Substitutions in an antibody Fv designed against an acylphosphatase

The target was acylphosphatase from Methanococcoides burtonii: MNTTDDVSCAEIYVSGRVQGVYFRGFTQKTATSLGLMGYAQNLPDGRVKVVAQGKRSCISELLDHLHIGPELSNVECIEVGWMGLSDTFTDFFIKR

The starting antibody Fv, numbered sequentially along each chain, was: VH: EVQLVQSGAEVKKPGSSVKVSCKASGYTFTDYIMHWVRQAPGQGLEWIGEIYPKIGVAKYNQKFKDRATLTVDKSTSTAYMELSSLRSEDTAVYYCARSLTRYYTTALEVWGQGTLVTVSS VL: DIQMTQSPSSVSASVGDRVTITCKASQSVRNFLAWYQQKPGKSPKLLIYKANNLASGVPSRFSDSGSGTDFTLTISSLQPEDFATYFCQQYNSLPWTFGGGTKVEIK

Nothing here was measured; all structures and binding effects are computational predictions.

Computationally, the mutant carrying heavy-chain Ile55Leu/Tyr104Val and light-chain Arg30Asn bound less favorably than the starting design. The substitutions reshaped a hydrophobic side chain in CDR-H2, removed an aromatic ring from CDR-H3 and took a positive charge from CDR-L1. Neither design could be placed reliably on the target, so contacts could not explain the difference.

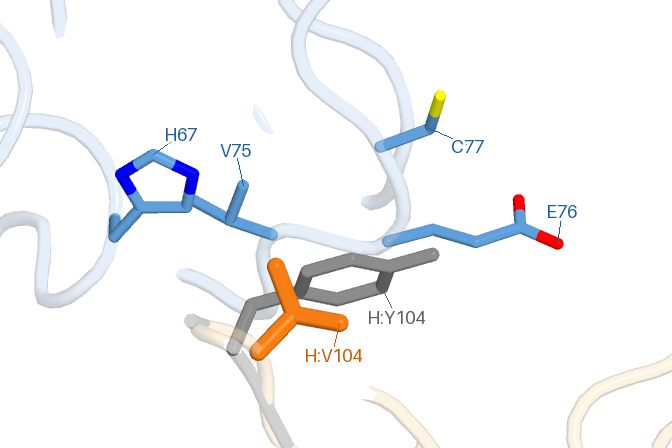
Heavy-chain Tyr104Val near target His67, Val75, Glu76 and Cys77, with the old binder laid onto the new pose and the old side chain gray, the new one orange and target residues blue. Throughout, dashed lines are the polar contacts of just the one model drawn; a bond that most other predictions lack is treated as absent in the text.

The predicted effect of heavy-chain Lys59Ile on binding was unfavorable. A flexible, charged CDR-H2 side chain became a branched hydrophobic one, but the binding geometry was uncertain both before and after.

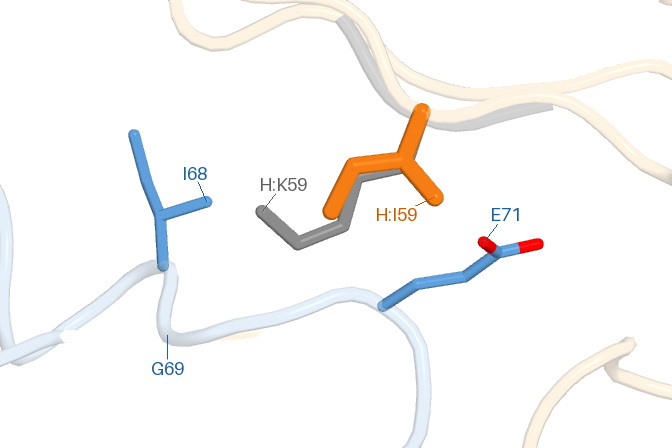
Heavy-chain Lys59Ile near target Ile68, Gly69 and Glu71, with the old binder laid onto the new pose.

Light-chain Arg30Met was predicted to hinder binding. Methionine kept a long side chain in CDR-L1 while dropping the charge, and again there was no trustworthy pose to interpret.

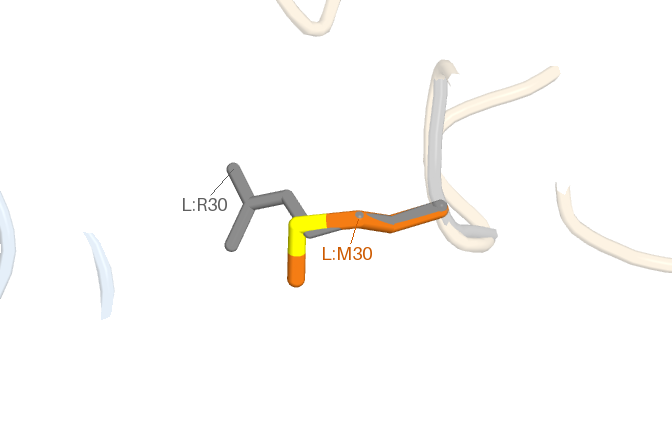
Light-chain Arg30Met, with the old binder laid onto the new pose and no target residue near enough to draw.

In the model, the mutant carrying heavy-chain Tyr104Val alone bound less favorably than the start. Its placement was unresolved, but testing the substitution by itself suggested that the small, branched valine was a poor replacement for this CDR-H3 tyrosine.

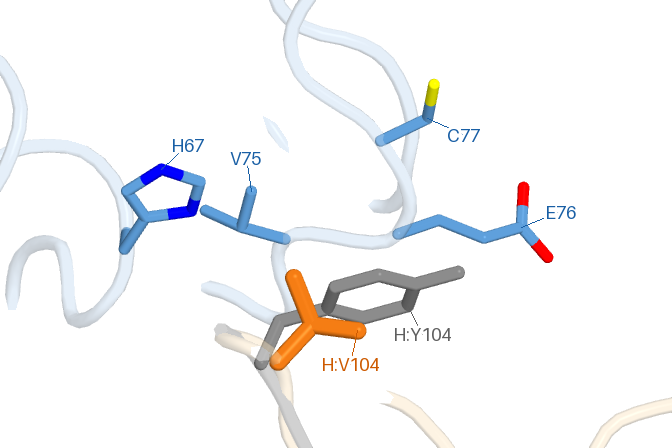
Heavy-chain Tyr104Val near target His67, Val75, Glu76 and Cys77, with the old binder laid onto the new pose.

The computed effect of heavy-chain Val57Ile on binding was unfavorable. Adding one carbon to this CDR-H2 side chain left the pose in doubt, with no dependable contacts to account for the result. The starting sequence remained the best design so far.

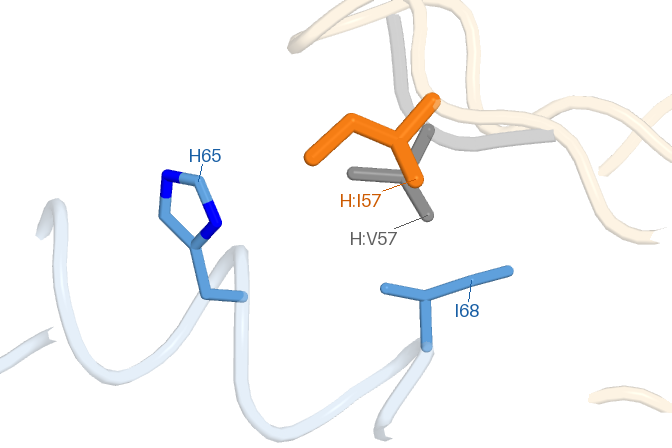
Heavy-chain Val57Ile near target His65 and Ile68, with the old binder laid onto the new pose.

Heavy-chain Leu108Ile together with light-chain Phe32Asn/Trp96Tyr was predicted to help binding greatly. Where the start had lacked a reliable pose, this mutant had definable contacts. Light-chain Asn32 in CDR-L1 rested against target Glu79, and light-chain Tyr96 in CDR-L3 hydrogen-bonded to the backbone of target Glu76. Heavy-chain Ile108 in CDR-H3 made no consistent contact. Smaller, more polar side chains may have suited this acidic target strand, although no single substitution could be credited. All three were carried forward.

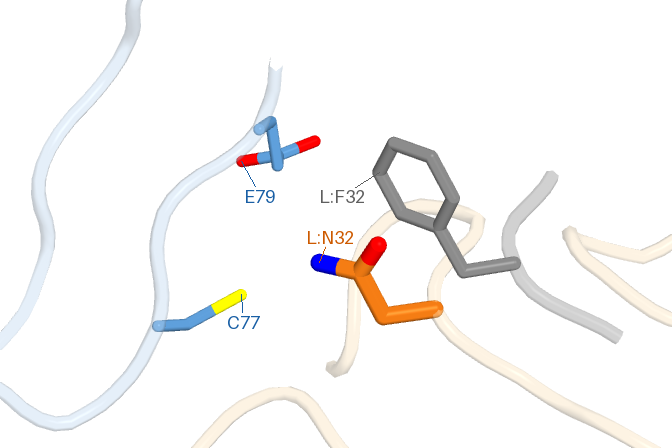
Light-chain Phe32Asn with target Cys77 and Glu79.

Computationally, the mutant carrying light-chain Tyr96His bound more favorably than the best design so far. Histidine gave up the tyrosine's hydrogen bond to target Glu76 and made no lasting contact of its own. However, the backbone of light-chain Leu94 gained a hydrogen bond to that glutamate, and light-chain Arg30 switched its salt bridge from target Asp45 to target Glu79. The smaller ring may have let the neighboring loops settle against the strand. His96 was kept.

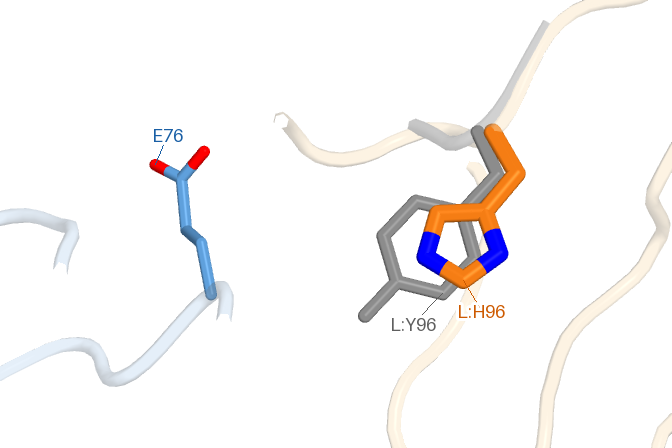
Light-chain Tyr96His with target Glu76.

The predicted effect of light-chain Asn92Asp on binding was unfavorable. This CDR-L3 asparagine had only grazed target Cys77, and the aspartate brushed both target Glu76 and Cys77. The two side chains are nearly the same shape, so the likeliest cost was a new negative charge beside a glutamate.

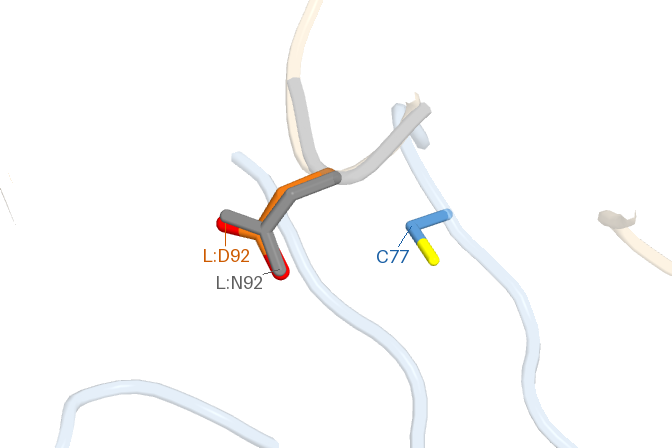
Light-chain Asn92Asp with target Cys77.

Heavy-chain Lys54Thr/Tyr103Lys/Tyr104Phe was predicted to hinder binding. In CDR-H2, Lys54 had formed a salt bridge with Asp64 on a target helix, which threonine scarcely reached. In CDR-H3, Tyr103 had lain against target Ser60 and Leu63. Its replacement touched target Leu63, formed its own salt bridge to target Asp64 and kept the backbone hydrogen bond to target His67. Heavy-chain Phe104 retained the tyrosine's contact with target Val80 but lost the one with target Ile78.

Elsewhere, the hydrogen bonds from heavy-chain Tyr52 to target Asp64 and from light-chain Leu94 to target Glu76 disappeared, as did the packing of light-chain Arg30 against target Arg47. The relocated salt bridge apparently did not offset these losses, though blame could not be divided among the substitutions.

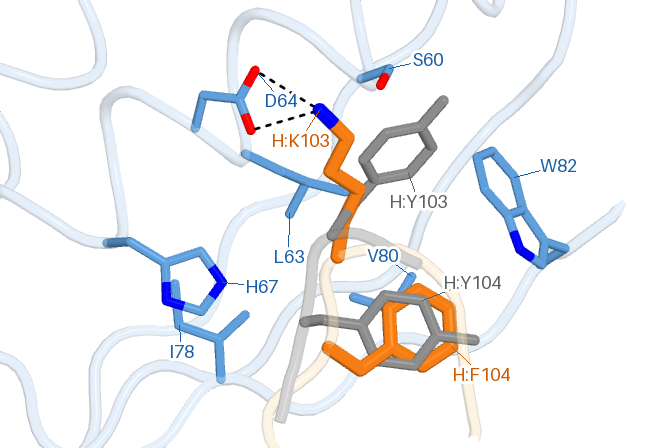
Heavy-chain Tyr103Lys/Tyr104Phe with target Ser60, Leu63, Asp64, His67, Ile78, Val80 and Trp82.

In the model, the mutant carrying heavy-chain Tyr52Lys bound less favorably than the best design so far. The CDR-H2 tyrosine had hydrogen-bonded to target Asp64 while packing against it and target His67. Lysine touched both residues and exchanged the hydrogen bond for a salt bridge. Heavy-chain Lys54 already paired with that aspartate, so a second positive charge may have offered less than the rigid ring and its hydroxyl.

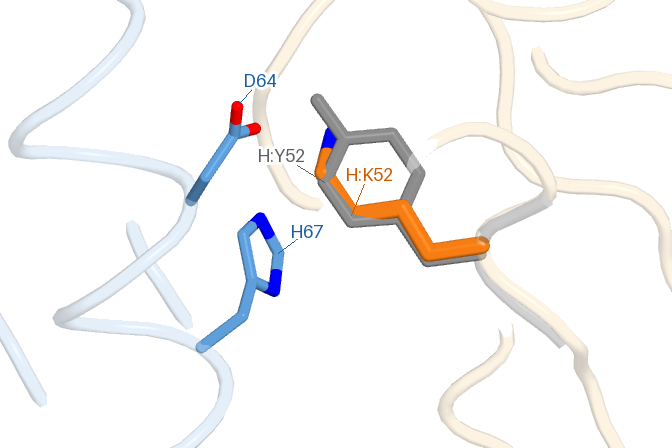
Heavy-chain Tyr52Lys with target Asp64 and His67.

The computed effect of light-chain Arg30Ser on binding was unfavorable. Arginine had hydrogen-bonded to target Ser15, formed a salt bridge with target Glu79 and lain against target Arg47, whereas the short serine held no stable contact. Those interactions seemed to be worth more than any relief from separating two positive charges.

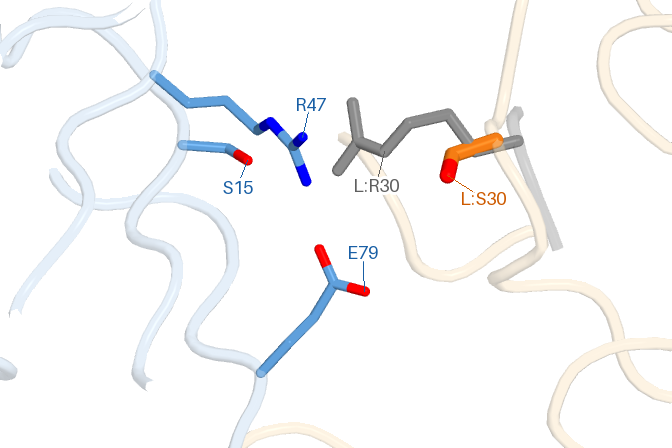
Light-chain Arg30Ser with target Ser15, Arg47 and Glu79.

Heavy-chain Thr105Arg was predicted to hinder binding severely. This CDR-H3 threonine had fitted against target Cys77 and Ile78, hydrogen-bonding to the Ile78 backbone through both its own backbone and its side chain. With arginine the binder adopted a different pose, in which the new side chain bonded to the backbones of target Ile68 and Ser73, and its backbone to target Asn74. Backbone pairing requires a close approach, and arginine was probably too large to allow the original one.

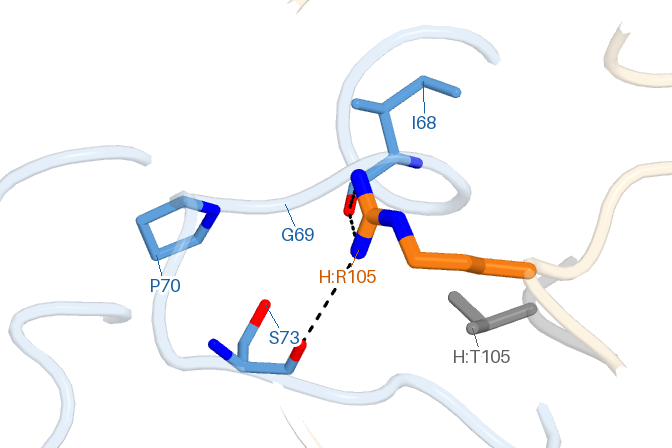
Heavy-chain Thr105Arg near target Ile68, Gly69, Pro70 and Ser73, with the old binder laid onto the new pose.

Computationally, the mutant carrying heavy-chain Ile33Phe/Tyr103Ser/Thr105Pro bound far less favorably than the best design so far, and it could no longer be placed with confidence. Beforehand, Ile33 in CDR-H1 had lightly touched target His67, while heavy-chain Tyr103 met the helix and Thr105 the strand. Phenylalanine added bulk, serine removed an aromatic surface, and proline offered neither a hydroxyl nor a backbone NH. Disrupted pairing with target Ile78 was a plausible cause, but any of the three substitutions could have contributed.

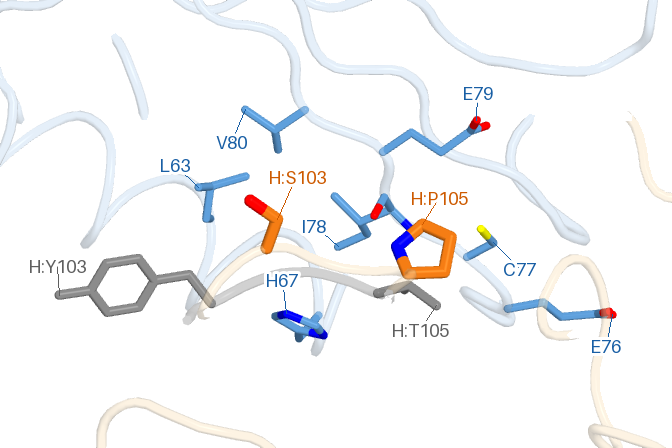
Heavy-chain Tyr103Ser/Thr105Pro near target Leu63, His67 and Glu76 through Val80, with the mutant laid onto the earlier design's pose.

The predicted effect of light-chain Leu94Tyr on binding was unfavorable. At this CDR-L3 position, both residues packed against target Glu76 and hydrogen-bonded to it through their backbones, so the local contacts did not explain the result. Heavy-chain Lys59, however, lost its hydrogen bond to the backbone of target His67, suggesting that the larger ring disturbed another part of the interface.

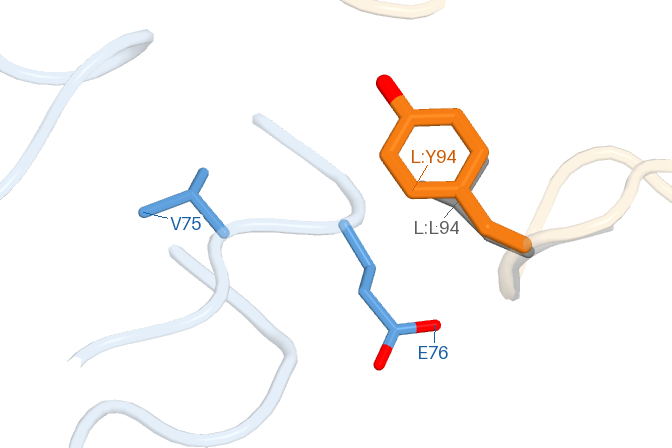
Light-chain Leu94Tyr with target Val75 and Glu76.

Heavy-chain Ser99Ala/Ile108Leu together with light-chain Asn32Phe was predicted to hinder binding severely. Neither CDR-H3 position contacted the target consistently, before or after. Light-chain Phe32 pressed against target Cys77 and Glu79, which asparagine had only skimmed in the best design so far. Meanwhile, packing was lost between heavy-chain Thr105 and target Ile78 and between light-chain Arg30 and target Arg47, along with the salt bridge from light-chain Lys50 to target Glu79. The ring may have crowded its neighbors away, though its effect was not isolated. Two of these substitutions restored starting residues, consistent with at least one of those positions having mattered in the earlier large gain.

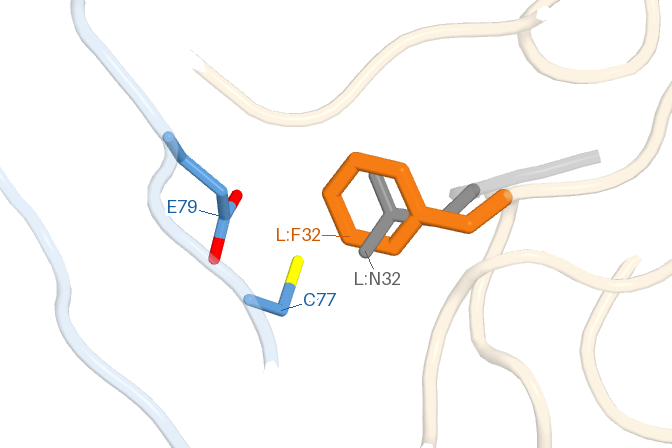
Light-chain Asn32Phe with target Cys77 and Glu79.

In the model, the mutant carrying heavy-chain Thr106Ser bound more favorably than the best design so far. Neither residue made a persistent contact with the target, so direct contacts did not explain the gain. Removing a methyl group may have eased the CDR-H3 conformation beside heavy-chain Thr105. Ser106 was kept.

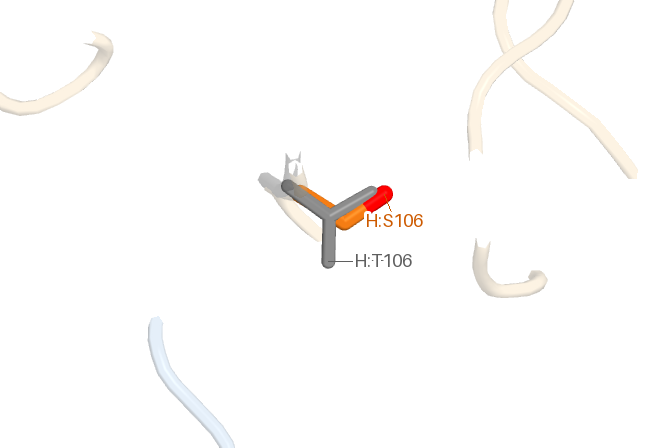
Heavy-chain Thr106Ser, with no target residue near enough to draw.

The best design overall differed from the start by heavy-chain Thr106Ser/Leu108Ile and light-chain Phe32Asn/Trp96His. It had a confidently modelled interface and was predicted to bind far better than the start.

Its sequence was: VH: EVQLVQSGAEVKKPGSSVKVSCKASGYTFTDYIMHWVRQAPGQGLEWIGEIYPKIGVAKYNQKFKDRATLTVDKSTSTAYMELSSLRSEDTAVYYCARSLTRYYTSAIEVWGQGTLVTVSS VL: DIQMTQSPSSVSASVGDRVTITCKASQSVRNNLAWYQQKPGKSPKLLIYKANNLASGVPSRFSDSGSGTDFTLTISSLQPEDFATYFCQQYNSLPHTFGGGTKVEIK

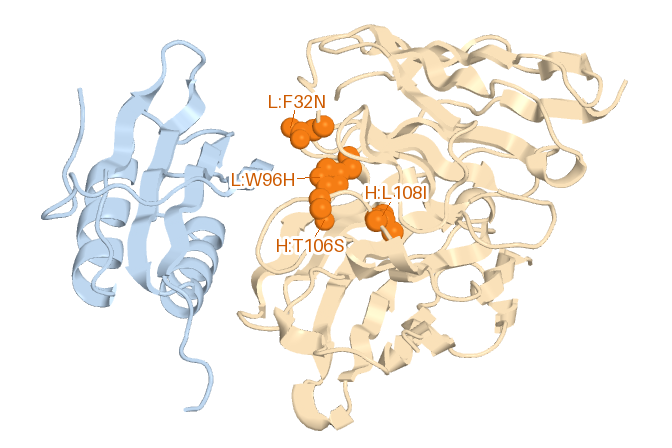
The whole final complex, with the target pale blue, the binder pale orange and the side chains that differ from the start as orange spheres.

The predictions favored a binder that engaged both the target helix around Asp64 and the target strand from Glu76 to Val80. On the helix, heavy-chain Tyr52 supplied a ring and a hydrogen bond, Lys54 a positive partner for target Asp64, Ile55 hydrophobic packing, Lys59 a hydrogen-bond donor to the target backbone and Tyr103 an aromatic surface. On the strand, the favored heavy-chain residues were tyrosine at 104, against target Ile78 and Val80, and the compact, hydroxyl-bearing Thr105, paired with the target backbone.

In the light chain, the predictions favored surrounding target Glu79 with the positive Arg30 and Lys50 and the small, polar Asn32, which hydrogen-bonded to it in the final design, while keeping Leu94 against target Glu76. Smaller residues also helped at light-chain 96 and heavy-chain 106, where histidine and serine made no steady contact themselves. The predictions argued against an acidic residue at light-chain 92, a bulky ring at light-chain 94, removing the charge at light-chain 30, trading interface tyrosines for extra salt bridges and, most strongly, changes that loosened heavy-chain Thr105 from the target strand.